Researcher: Which surface of the target, elongation factor 1-beta from the Asgard group, does this nanobody cover? These are the sequences, each numbered sequentially rather than by an antibody scheme.

Target: MGDKRLMAIMKVLPEGTEVDLDKLQENIIKSLPDKFEVIKETFKREYVAFGLEALQFRVFCPDYEGITDELEDLLNKIPNVQRSEMLMMSVTKL

Starting nanobody: QVQLQESGGGLVQAGGSLRLSCAASGSSESIDSMGWYRQAPGKQREFVAISIDDKAYYAGSVKGRFTISRDNAKNTVYLQMNSLEPEDTAVYYCNVFGEDTFYWGQGTQVTVSA

Folding the sequences together gives this model.
Amino acid sequence: MGDKRLMAIMKVLPEGTEVDLDKLQENIIKSLPDKFEVIKETFKREYVAFGLEALQFRVFCPDYEGITDELEDLLNKIPNVQRSEMLMMSVTKL
Amino acid sequence: QVQLQESGGGLVQAGGSLRLSCAASGSSESIDSMGWYRQAPGKQREFVAISIDDKAYYAGSVKGRFTISRDNAKNTVYLQMNSLEPEDTAVYYCNVFGEDTFYWGQGTQVTVSA
């Protein structure tokens, strides 16, 4: 049995419709510490309401207590982020 | 094939408590994780809590109020929900991962009135 990693699906809601989602995506990738392995190919936009879109993406996380709080806190500190939500968490064999 | 049966939902006043249960049955004996998700009206399904091995993980919105626990002998996962608020109103879904397959329950309604 090899090591297990956690995979999370995150949703990041921007502060408003004027936020450049390409720049926000770039900032997410730059801002997360190396222990979080963002899967760049999984970024997508999801309609929310009134022209507002959220970014969704998958990220591998180390499996220790508090990791979900840490990830959400880091995303919430990024400029132009209103809030982040975790849509899914699962175990993976990589 | 794993079958999931959720129970424990219902109507409760704000500040109240509920305990959800999800029993897994079927041919799969290797269960890696058991967890809970929820979907409020008009919203996307979101993560609530998951038990992986002997560790528990929580969404920030429920941490400190909800506790996940697991009885491996019964292949059953529980969600103790305390200090319930109206925004916790949702259909709660059990999720199980085993043998590279995800299984979902049909959901149990939790309604929190002001």

Modeller: It covers the strand from M86 to V91, nearby K4 and L6, and the loop and helix from D63 to E72. The binder's framework residues Y37, Q44 and F47 lie along that strand, CDR2 reaches toward the loop and helix, and CDR3 sits by M88 to V91. All structures and outcomes here are computed, with effects drawn from comparing predicted interfaces rather than from measurement.

Researcher: What does the substitution D100->H in CDR3 do?

Modeller: The model makes this variant less likely to bind. D100 only grazes the target's K93, yet with histidine there is no reliable pose. Losing a negative charge near that lysine may matter, but so faint a contact explains little.

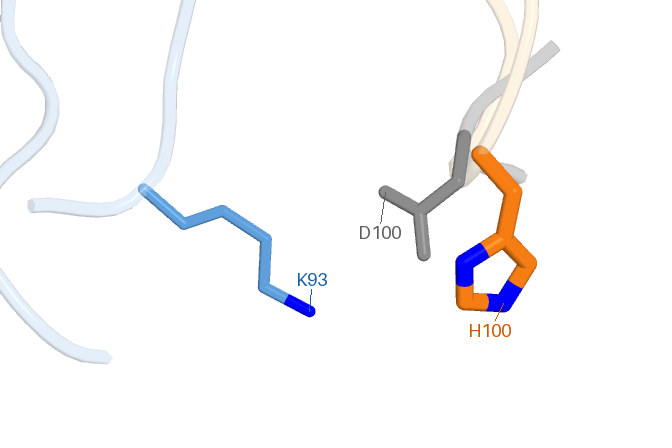
D100->H laid onto the parent's pose near K93, with the old side chain gray, the new one orange and target residues blue. Only one of the repeated predictions is pictured each time, with dashes for its possible hydrogen bonds; the description keeps to bonds found in a majority of the models.

Researcher: And Y57->H in CDR2?

Modeller: Binding becomes more likely, by the model, so this is the new parent. Tyrosine packs against the target's L6, Y64, I67, T68 and M89. Histidine keeps L6 and T68 and adds a hydrogen bond to D63, while the binder's K55 trades its bond to D63's backbone for packing on D63 and Y64. A smaller polar ring seems to suit this acidic loop.

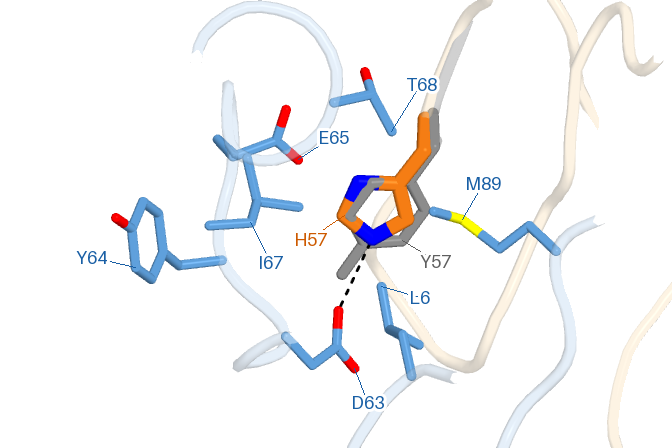
Y57->H among the target's L6, D63, Y64, T68 and M89.

Researcher: What about A56->S, F97->Q and F102->Q together?

Modeller: That variant is far more likely to bind, by the model, and becomes the parent. Q97 still packs on the target's V91 but also hydrogen-bonds to its backbone, which phenylalanine's ring cannot do. Q102 mostly withdraws from M88 and S90, and position 56 brushes E65 as before. The binder's D32 gains V91 packing and a salt bridge to K93. This comparison cannot divide the credit.

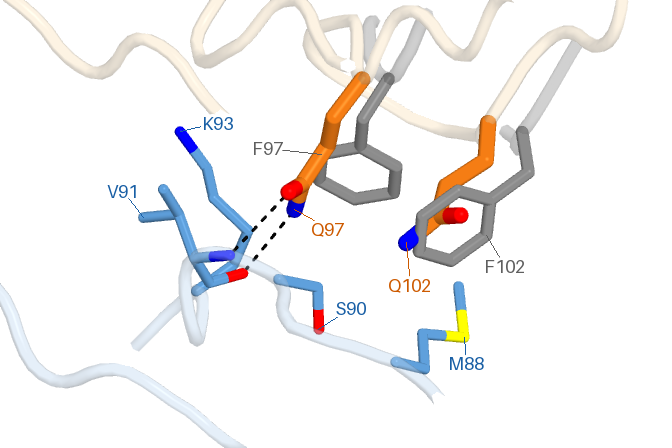
F97->Q and F102->Q beside the target's M88, S90, V91 and K93.

Researcher: Suppose only Q97->F is put back?

Modeller: Predicted binding is then far less likely. The ring rests on the target's M88 and S90, and both the packing and the backbone bond at V91 disappear. This isolates glutamine's value, which probably lies in pairing its amide with exposed backbone.

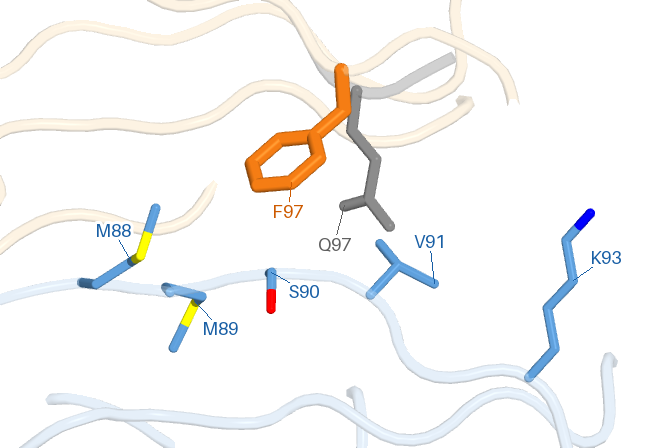
Q97->F near the target's M88, S90 and V91.

Researcher: How do I52->E, K55->I and A59->R fare?

Modeller: The model rates them far less likely to bind than the parent. E52 gives up the target's L6 and forms a salt bridge with K4, though close to the like-charged D63. I55 loses the lysine's packing on D63 and Y64, and R59 only skims E72, E85 and M86. No single substitution can be blamed.

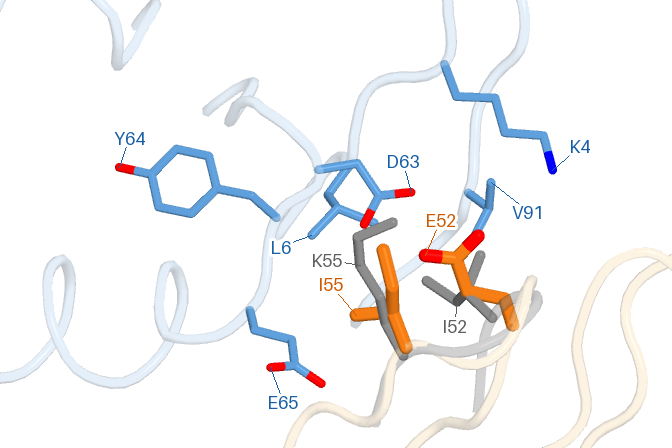
I52->E and K55->I near the target's K4, L6, D63, Y64 and V91.

Researcher: And D53->L, K55->Y and Q97->I?

Modeller: This variant is far less likely to bind, by the model, and has no dependable pose. The new side chains cannot reproduce D53's salt bridge to the target's K4 or Q97's bond to V91, and K55's positive charge by the acidic loop goes too. Any of these could contribute.

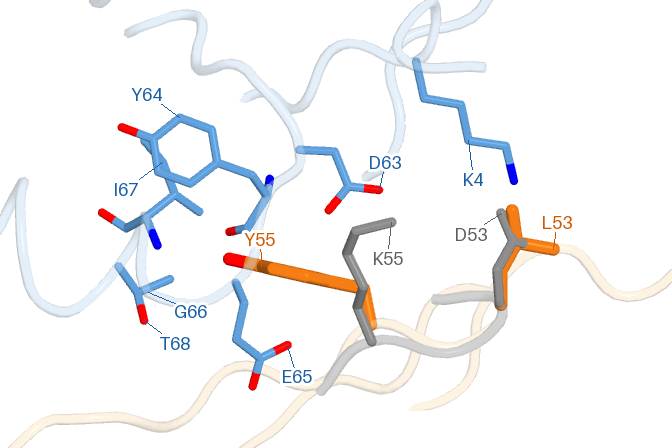
K55->Y and D53->L laid onto the parent's pose near the target's K4, D63 and Y64.

Researcher: What follows from S33->G, H57->R and Y58->M?

Modeller: The predicted chance of binding falls a long way. R57 makes a salt bridge with the target's D63 but leaves T68, and the binder's K55 stops packing on D63 and Y64. M58 lacks the backbone bond to T68, and G33 loses a faint touch on V91. Arginine's length may crowd the loop, though it is not tested alone.

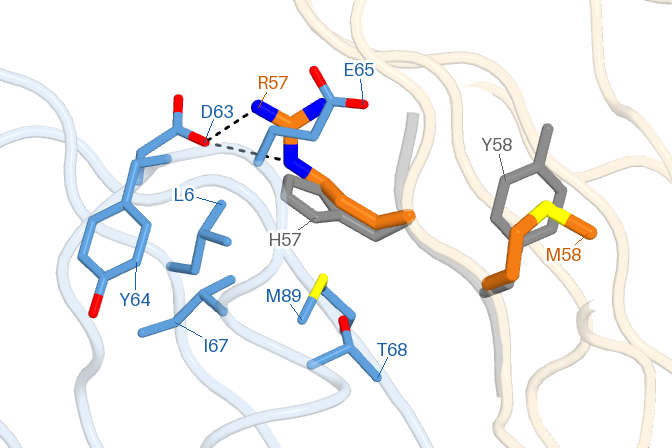
H57->R and Y58->M near the target's D63, Y64, T68 and M89.

Researcher: And A59->E by itself?

Modeller: Far less likely to bind, the model says, with no trustworthy pose. Alanine only just reaches the target's E72, and E85 is also nearby, so an added carboxylate plausibly meets repulsion.

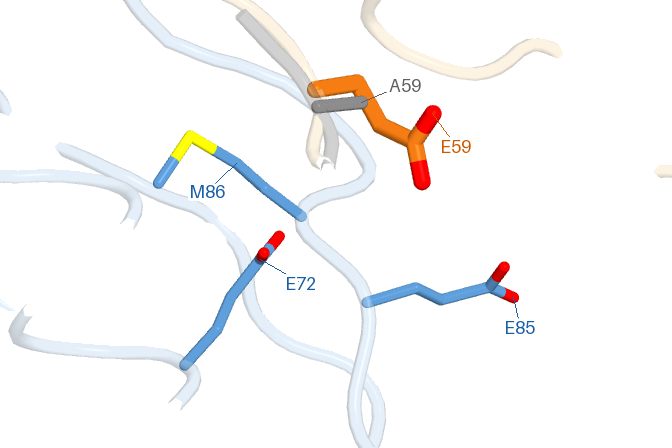
A59->E near the target's E72, E85 and M86.

Researcher: What about I52->E with G98->I and E99->D?

Modeller: This one is more likely to bind, by the model, and takes over as the parent. E52 again bridges to the target's K4 and keeps V91, despite D63 nearby. I98 makes no lasting contact, and D99, like the glutamate, grazes K93. Elsewhere, the binder's S56 gains a backbone bond to E65, H57 packs on L6 and Q102 on M88, while D32 lets go of V91 and K93. E52 is evidently tolerated, but its share of the gain is unknown.

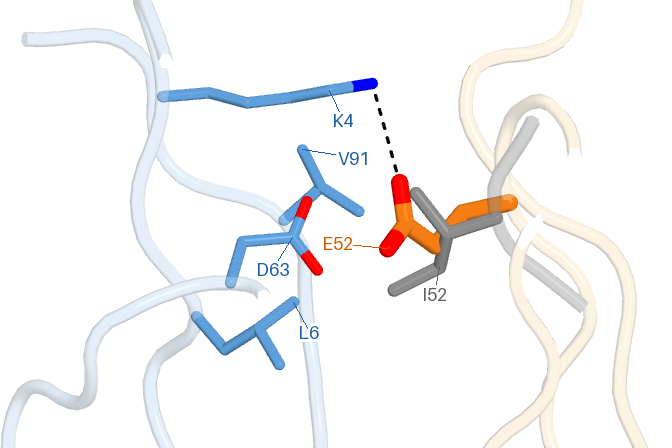
I52->E among the target's K4, L6, D63 and V91.

Researcher: How about E52->D, S56->A and H57->R?

Modeller: The model finds binding far less likely. D52 keeps the glutamate's contacts, A56 loses the target's E65, and R57 bridges to D63 as the binder's K55 comes away from D63 and E65. Both arginine variants loosen K55, suggesting that two long positive side chains compete for this loop.

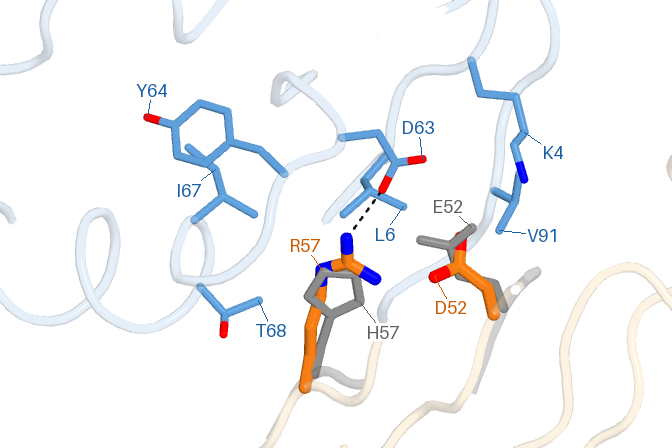
H57->R and E52->D near the target's K4, L6, D63, T68 and V91.

Researcher: And D53->E, S56->D and Y58->D?

Modeller: The variant is about as likely to bind, by the model, so the parent stays. E53 loses the salt bridge to the target's K4, D56 loses the bond to E65, and D58 keeps the backbone bond to T68. The lost contacts look dispensable here, perhaps partly because E52 still pairs with K4.

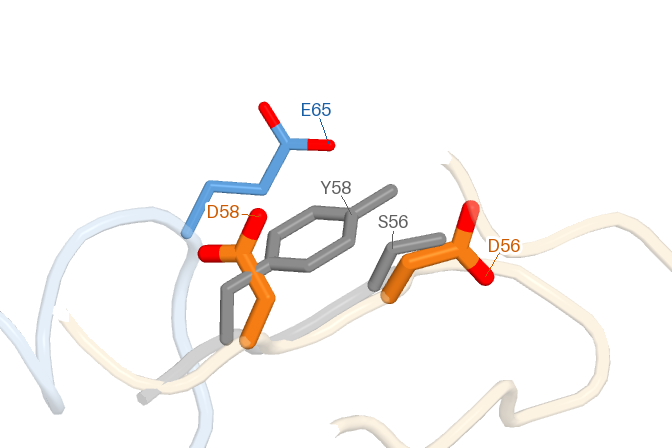
Y58->D and S56->D, with the target's E65.

Researcher: What do I50->R, K55->S and S56->G do?

Modeller: They leave the design far less likely to bind, and the model settles on no pose. Arginine puts a charge where I50 packs on the target's hydrophobic M89, serine lacks K55's reach along D63 to E65, and glycine may loosen CDR2. These possible causes cannot be separated.

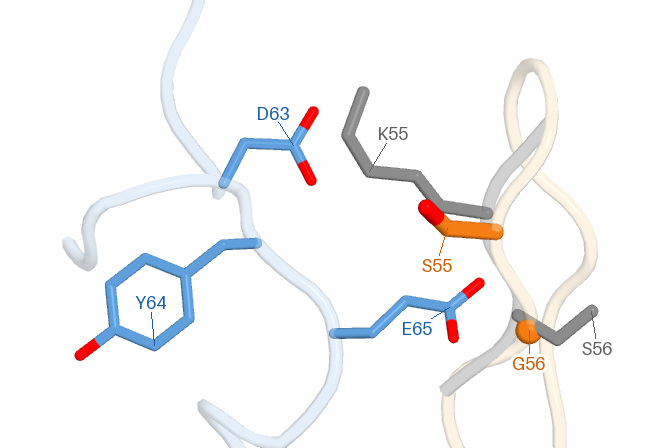
K55->S and S56->G laid onto the parent's pose beside the target's D63, Y64 and E65.

Researcher: And E52->Y, K55->R and Q102->F?

Modeller: By the model, that combination is less likely to bind. Y52 packs on the target's L6, D63 and V91 and hydrogen-bonds to D63, but forfeits the K4 salt bridge. R55 bridges to D63 while leaving Y64 and E65. F102 adds S90, and the binder's Q97 stops packing on V91. The new contacts apparently do not repay the lost ones.

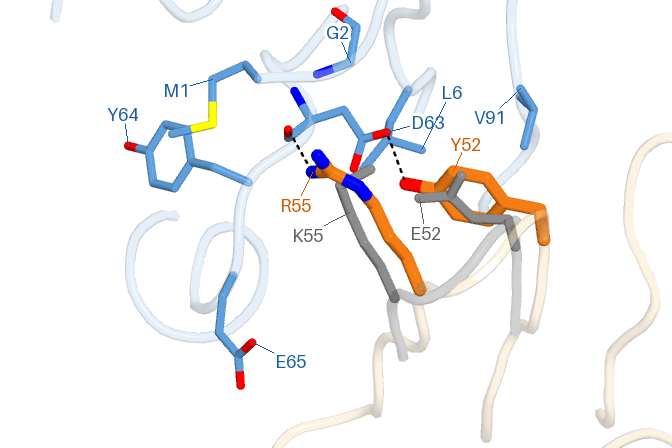
E52->Y and K55->R near the target's L6, D63, Y64, E65 and V91.

Researcher: What does Y58->S change?

Modeller: The predicted likelihood of binding hardly moves, and the parent is kept. Position 58 bonds to the target's T68 through its own backbone, which serine does equally well. The binder's S56 loses its bond to E65 at no evident cost.

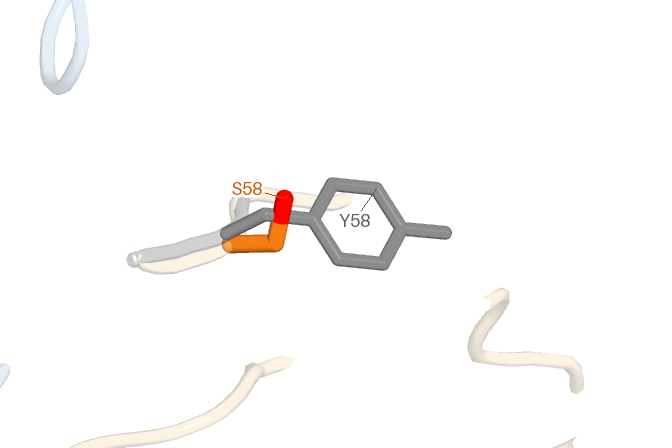
Y58->S, with no target residue close enough to be drawn.

Researcher: How about E52->V, H57->Y and Q97->F?

Modeller: Binding is far less likely in the model. V52 keeps the target's V91 but loses K4, and F97 leaves V91, touching only S90. Y57 packs broadly and even hydrogen-bonds to D63, so that bond alone probably does not explain histidine's earlier advantage. The outcome agrees with the earlier single comparisons at 57 and 97.

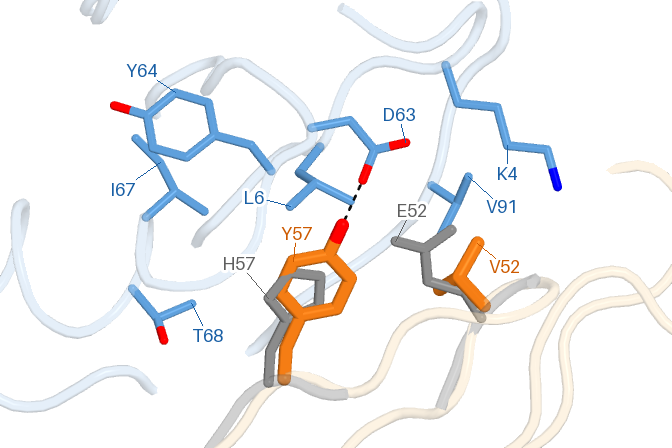
H57->Y and E52->V near the target's K4, L6, D63, Y64 and V91.

Researcher: And Y58->M alone?

Modeller: It is about as likely to bind as the parent, by the model. M58 only brushes the target's T68 and D69, without the backbone bond, while the binder's K55 gains a bond to D63's backbone. Methionine alone therefore does not account for the earlier loss with S33->G and H57->R.

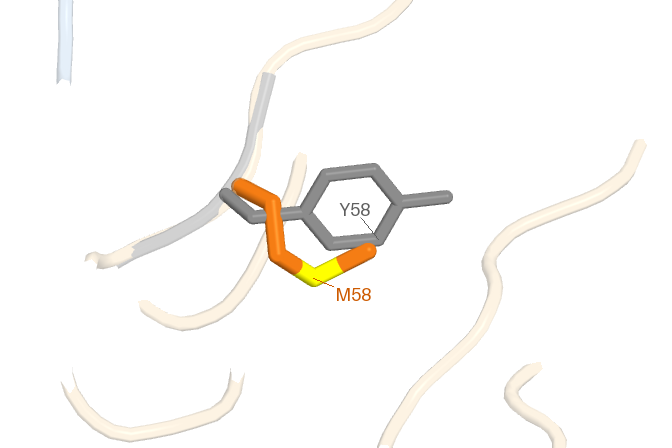
Y58->M, with no target residue near enough to be shown.

Researcher: Which design comes out best overall?

Modeller: The one carrying I52->E, A56->S, Y57->H, F97->Q, G98->I, E99->D and F102->Q. The model gives it a confident interface and makes it far more likely to bind than the start.

Final nanobody: QVQLQESGGGLVQAGGSLRLSCAASGSSESIDSMGWYRQAPGKQREFVAISEDDKSHYAGSVKGRFTISRDNAKNTVYLQMNSLEPEDTAVYYCNVQIDDTQYWGQGTQVTVSA

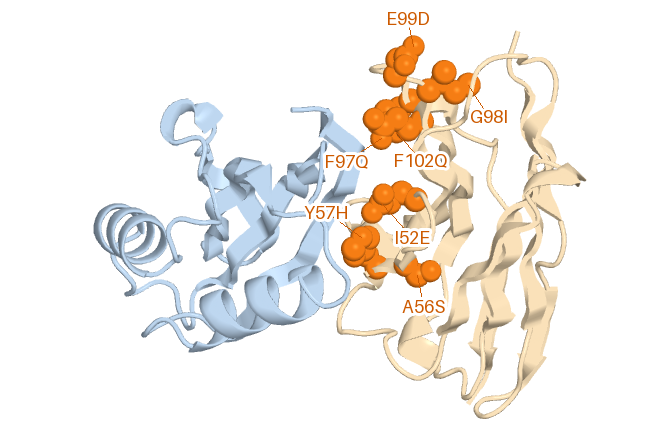
The final complex, with the target pale blue, the binder pale orange and side chains that differ from the start as orange spheres.

Researcher: So what does this target want from a binder?

Modeller: The predictions favor hydrophobic packing and backbone hydrogen bonds along its M86 to V91 strand. The binder's Y37, F47 and I50 supply much of this, though none is tested alone. The clearest preferences are glutamine at 97, bonding to V91's backbone, and histidine at 57, between L6 and D63. With less certainty, since they change only in groups, the predictions favor an acid at 52 facing K4 and lysine at 55 along the D63 to E65 loop. Position 58 accepts varied side chains. They disfavor phenylalanine at 97, tyrosine at 57, glutamate at 59 near the target's E72, histidine at 100 and, more tentatively, arginine at 50 or 57.